# Shaping a nanobody against ribosomal protein L17

The target is bacterial 50S ribosomal protein L17: MRHRNTKAILNRPADQRKALVRNLLTNLFEHGTIKTTEAKAKAAAREAEKLITRIKGREEAHNAIRDLKQVIFTEKASKNALAYADKSTKTSGFTRVTKLGFRAGDNSLLVQVELIQD

The starting nanobody, numbered sequentially along its chain: QVQLQESGGGLVQPGGSLRLSCAASGTIVEDRRMGWYRQAPGKERELVASIWSEEYITYAESVEGRFTISRDNVKNTLYLQMNSLKPEDTAMYYCRDRRSGSWGQGTQVTVSS

Folding the sequences together gives this model.
């Protein structure tokens, strides 16, 4: 039986993708918008939609705060996410994903994700 | 069934103060997502203040530093202390329980000289 490397488990691609999405969400809620690659933008938008829906639906405030803290790193982003959930009357469609074009000097498609304001 | 009853509105001079109360029944205000909203004539209803916890309170930019949301869990009542009132604060003020989506009937605040 081969010995498993404990550090490799902590750095699996799924763990790296989760940390990336958490950073994108934190930036989205801190600033209201992010610019990134198309794949990252779609993932961030999906996870932001899920988070907003969940915290809007929580009956107990501490459950909503717990959900938020599992994915958001900063107090500023946490306050902004709760404020967004409070101000929004929408039940879905909280984000807009817009293709901005290719960056000069490379072939990556630049995509913007923004929180839709009521 | 959740019922919310606002009180404490009235006519006040600019620079004055009022404290609004929202008595709740059929729910508990403690650890509950609650808020105050207002609607001026010809405008949409807007969030004034919201409380998730004592650490997570949201204020509209136009009222920050002047208004304070709080609650008394023993009396099961939500409060809005409004200081340094301005004519643009004139509106019908509503309490809301975000869990049920219930609104109170509102209390009128009029700031005029």

All structures and outcomes here are computed rather than measured.

## CDR1 and CDR2

Problem 1: Is the D31→M + S50→K nanobody predicted to bind more tightly or more loosely than the starting design?

Solution: Far more loosely. Originally, binder D31 hydrogen-bonds to target A61 and H62, and binder S50 to target D86. The variant finds no reliable placement, and either mutation could be responsible.

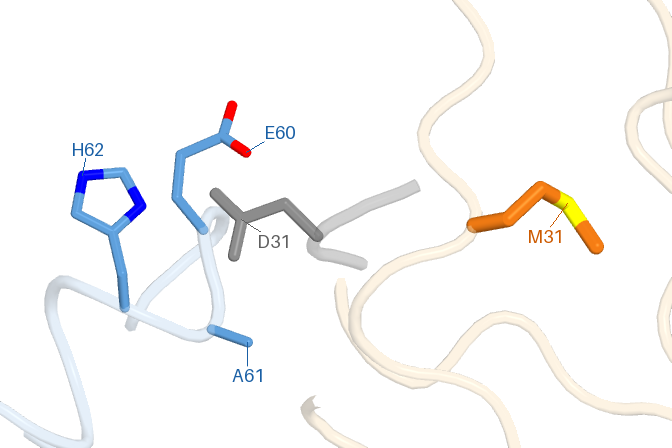
D31→M overlaid on the earlier pose beside target E60, A61 and H62, with the old side chain gray, the new orange and the target blue. Here and below, any dashes link polar atoms that lie close in one sampled model; the text goes by what most predictions agree on, which may be fewer bonds.

Problem 2: Does Y56→L + T58→S improve predicted binding?

Solution: No, it makes it much worse. Binder Y56 had nestled among helical target residues, hydrogen-bonding to K69 and E75, while binder T58 touched target A83. Leucine cannot make those bonds, a possible cause, though the variant's pose is uncertain.

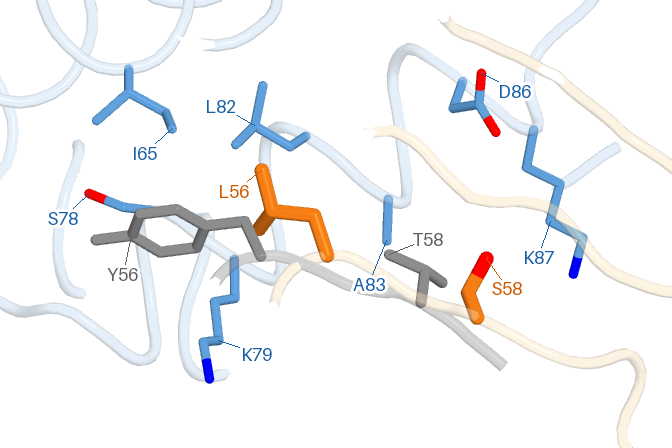
Y56→L + T58→S near target I65, L82 and A83.

Problem 3: In which direction does D31→F push predicted binding?

Solution: Sharply downward. Phenylalanine removes a negative charge near target E60, but cannot keep aspartate's side-chain hydrogen bonding to target H62. Without a dependable pose, the cause stays open.

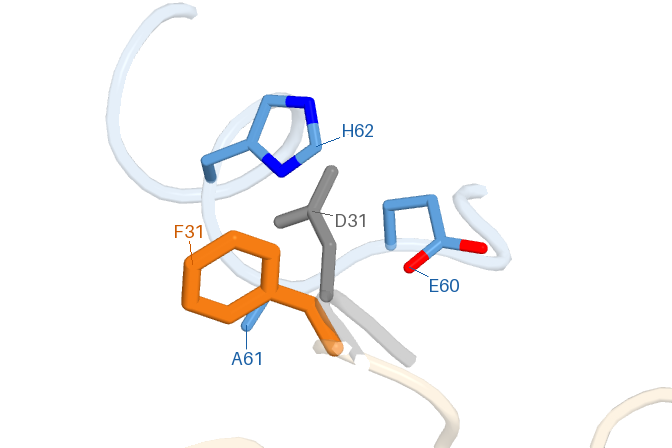
D31→F beside target E60, A61 and H62.

Problem 4: True or false: W52→Y strengthens predicted binding.

Solution: False; it is essentially unchanged. Tyrosine keeps tryptophan's contacts with target A61, A64 and L82 and its hydrogen bond to D86, suggesting that either polar aromatic fits. It adds target I65, but binder Y56 loses its hydrogen bonds. W52 stays.

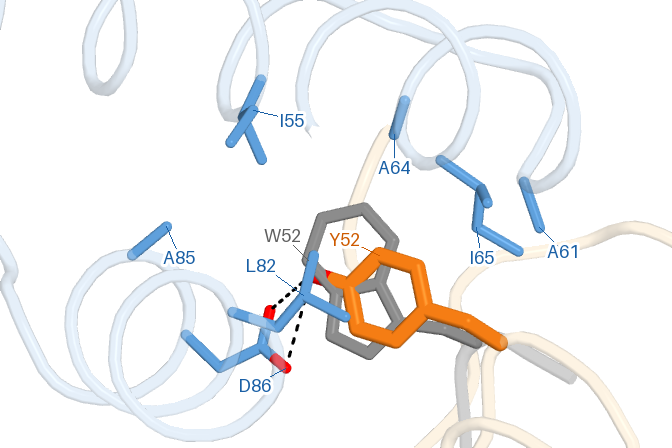
W52→Y among target A61, A64, I65, L82 and D86.

## Around the target's acidic loop

Problem 5: How would you characterise the predicted outcome of S50→N + R99→Y?

Solution: Improved binding, making this the running best. Binder Y99 trades a salt bridge with target E59 for packing against both R58 and E59. Binder N50 still touches target D86, here without serine's hydrogen bond. A ring may suit the loop, but neither mutation is tested alone.

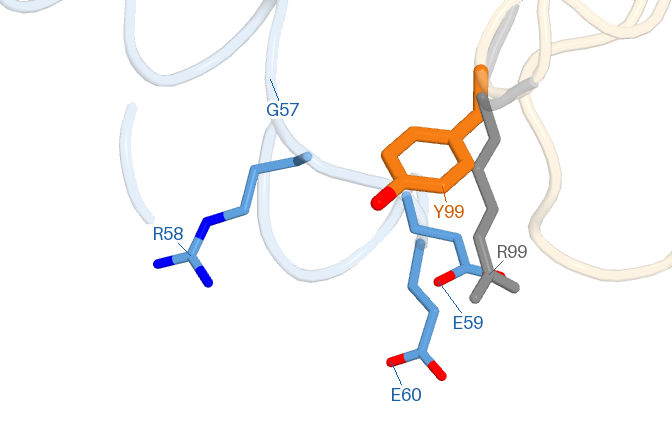
R99→Y beside target G57, R58, E59 and E60.

Problem 6: Is D31→Y + G101→K expected to bind more tightly or more loosely than the running best?

Solution: More tightly, and both mutations carry forward. Binder Y31 gives up target H62, keeps the backbone bond to A61 and rests against E60 without charge repulsion. Binder position 101 makes no lasting contact before or after. Charge relief alone seems insufficient, since phenylalanine offered that in step 3, albeit in a different background.

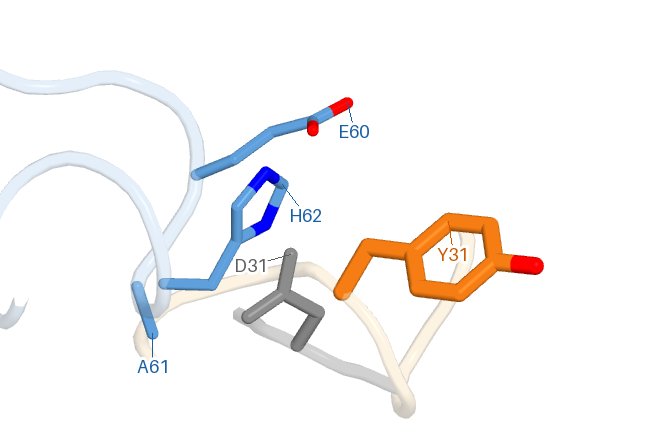
D31→Y beside target E60, A61 and H62.

## CDR2 against the helices

Problem 7: Does Y56→D improve modelled binding?

Solution: No, it becomes far weaker, with no convincing pose. Tyrosine had spanned target I65, K69, E75, S78, K79 and L82. Aspartate is probably too small for that surface and may repel E75.

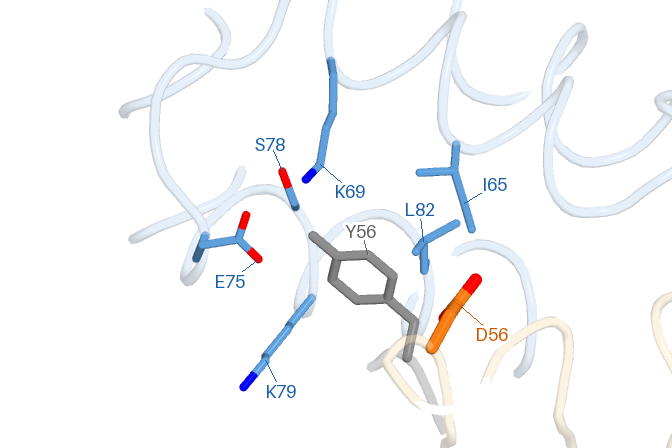
Y56→D overlaid on the earlier pose near target I65, K69, E75 and L82.

Problem 8: Which way does W52→R + E55→I move predicted binding?

Solution: Steeply downward. Binder E55 only grazed target K79, whereas W52 sat against target A61, A64 and L82. Putting a charge on that nonpolar patch is the likelier culprit, though no settled pose supports this.

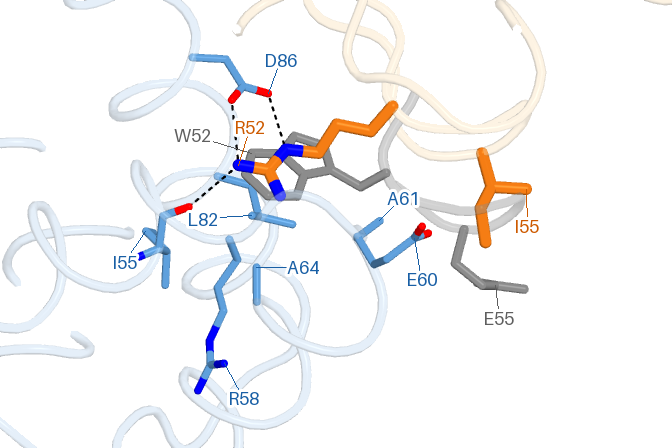
W52→R + E55→I with target A61, A64, L82 and D86.

Problem 9: True or false: R32→N + Y56→D strengthens computed binding.

Solution: False; it gets much weaker, and the placement is unreliable. Asparagine cannot form binder R32's salt bridges to target E59 and E60, but Y56→D already does badly alone, so their value remains unknown.

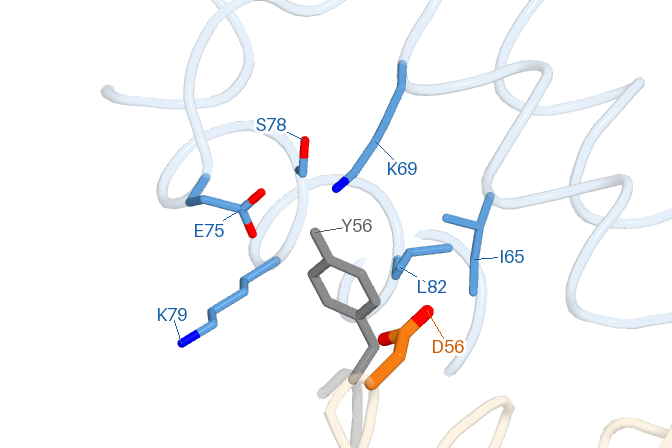
Y56→D superimposed on the earlier pose beside target K69, E75 and K79.

## CDR1 and CDR3 near target E59 and D86

Problem 10: What is the predicted outcome of Y31→D + Y99→I?

Solution: Impaired binding. Binder D31 regains target H62 but again sits near the like-charged E60. Binder I99 reaches only target E59, where tyrosine also covered G57 and R58, and binder R32 loses its E59 salt bridge. Both mutations may contribute.

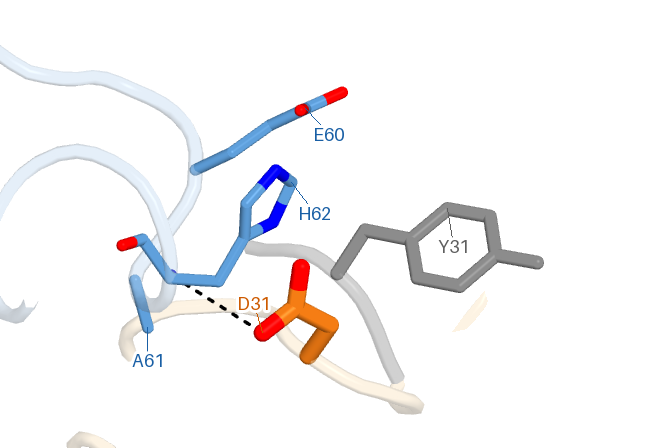
Y31→D beside target E60, A61 and H62.

Problem 11: Is R98→H predicted to bind more tightly or more loosely than the running best?

Solution: More tightly, so it is kept. Binder R98 had formed a salt bridge with target D86, while histidine makes no persistent contact. Binder R33 now takes over that bridge, shedding bonds to the target backbone, and binder W52 gains target A85. The benefit seems indirect.

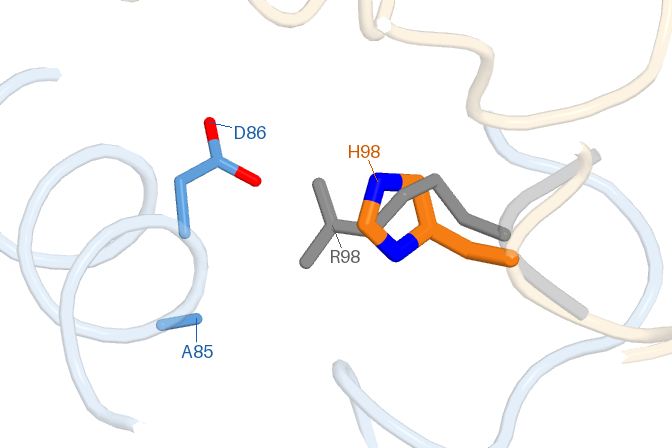
R98→H near target A85 and D86.

## The tyrosines of CDR2 and CDR3

Problem 12: Does E55→H + Y56→H improve predicted binding?

Solution: No, it makes it worse. Binder position 55 still only brushes target K79. Binder H56 retains target I65, L82 and the E75 hydrogen bond but loses K69, S78 and K79, suggesting the smaller ring lacks reach.

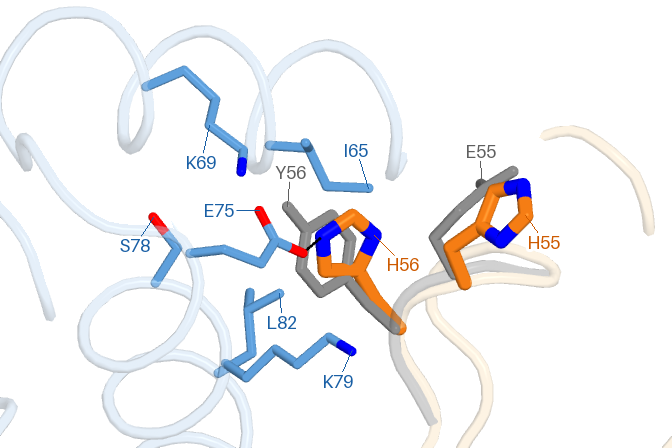
E55→H + Y56→H near target I65, K69, E75 and K79.

Problem 13: In which direction does Y56→L + Y99→F push modelled binding?

Solution: Far downward. Binder L56 touches target I65, K79 and L82 but forfeits the bonds to K69 and E75. Binder F99 keeps target E59 and loses R58. Both tyrosine hydroxyls may matter, though this step cannot separate them.

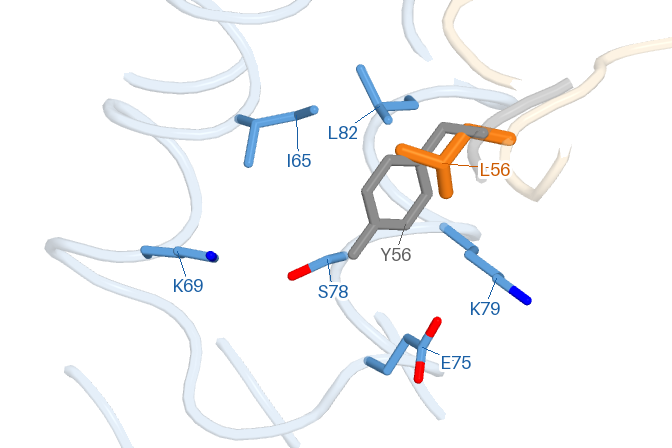
Y56→L among target I65, K69, E75 and L82.

Problem 14: True or false: Y99→P strengthens predicted binding.

Solution: False; it weakens greatly. Proline keeps target E59 but loses R58, while binder Y31 lets go of target E60 and A61. Losing the aromatic ring and constraining the backbone may unsettle neighbouring CDR1.

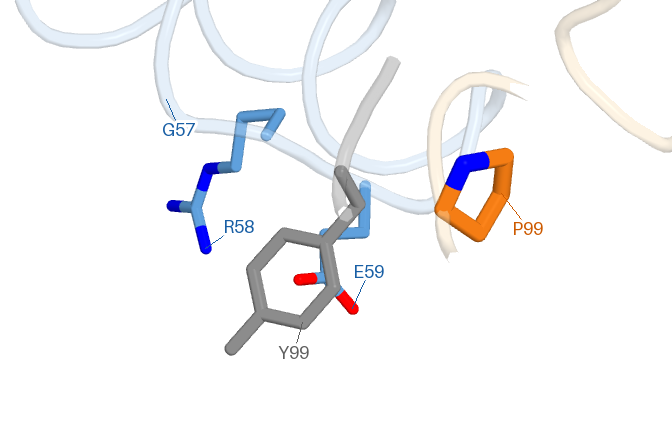
Y99→P beside target G57, R58 and E59.

## CDR2 around target D86

Problem 15: How would you characterise predicted binding after N50→S + T58→V?

Solution: Severely impaired. Binder S50 keeps the hydrogen bond that N50 by now makes to target D86, but loses the packing. Valine, lacking threonine's hydroxyl, loses target D86 and K87 and touches L82 and A83. Thinner support around D86 is a plausible cause.

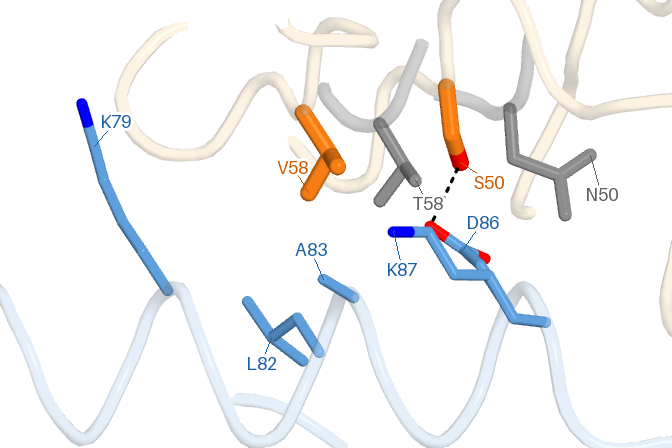
N50→S + T58→V near target L82, A83, D86 and K87.

Problem 16: Is N50→H + W52→F expected to bind more tightly or more loosely than the running best?

Solution: Much more loosely. Binder H50 preserves the contacts with target D86, while F52 packs broadly but cannot hydrogen-bond to it. Tyrosine kept that bond and was tolerated in step 4, hinting that it matters, though histidine may share the blame.

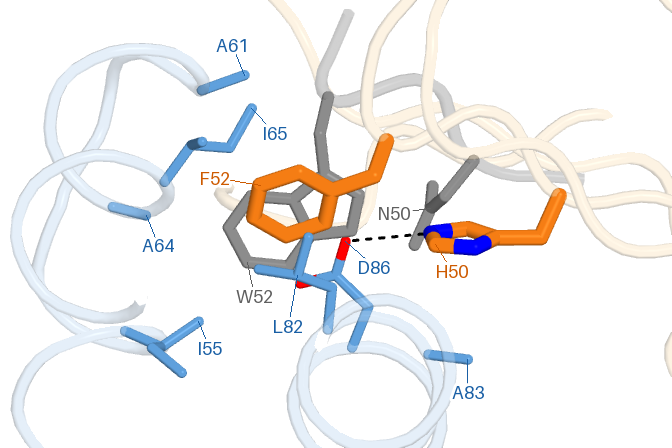
N50→H + W52→F among target I55, A64, L82 and D86.

## The whole interface

The best design, predicted to bind far better than the start, carries D31→Y + S50→N + R98→H + R99→Y + G101→K: QVQLQESGGGLVQPGGSLRLSCAASGTIVEYRRMGWYRQAPGKERELVANIWSEEYITYAESVEGRFTISRDNVKNTLYLQMNSLKPEDTAMYYCRDHYSKSWGQGTQVTVSS

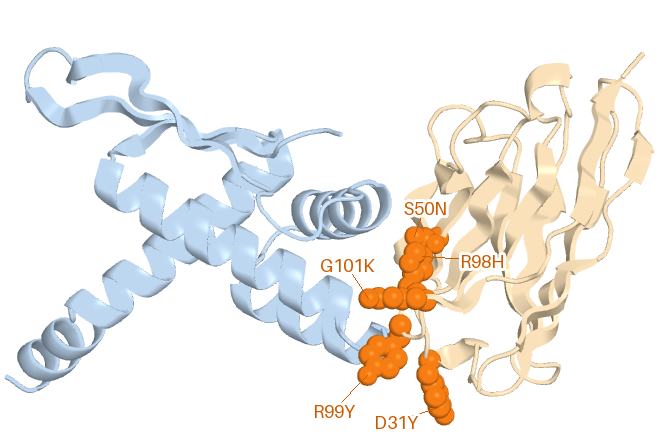
The final complex, with the target pale blue, the binder pale orange and the mutated side chains as orange spheres.

Against the target's helices, the predictions favor aromatics that also hydrogen-bond: tyrosine at binder position 56, reaching target K69 and E75, and tryptophan or tyrosine at binder position 52, reaching target D86. They also favor surrounding D86 with polar partners, namely binder R33, N50 and T58, with histidine preferred over arginine at 98.

Along the target's R58–E60 loop, they favor binder Y31 and Y99, although each arrived with another mutation. The changes to avoid, on these predictions, are smaller residues at binder position 56 and proline at 99 and, less certainly because they came in pairs, a charge at 52 or the loss of a hydrogen-bond donor at 52 or 58.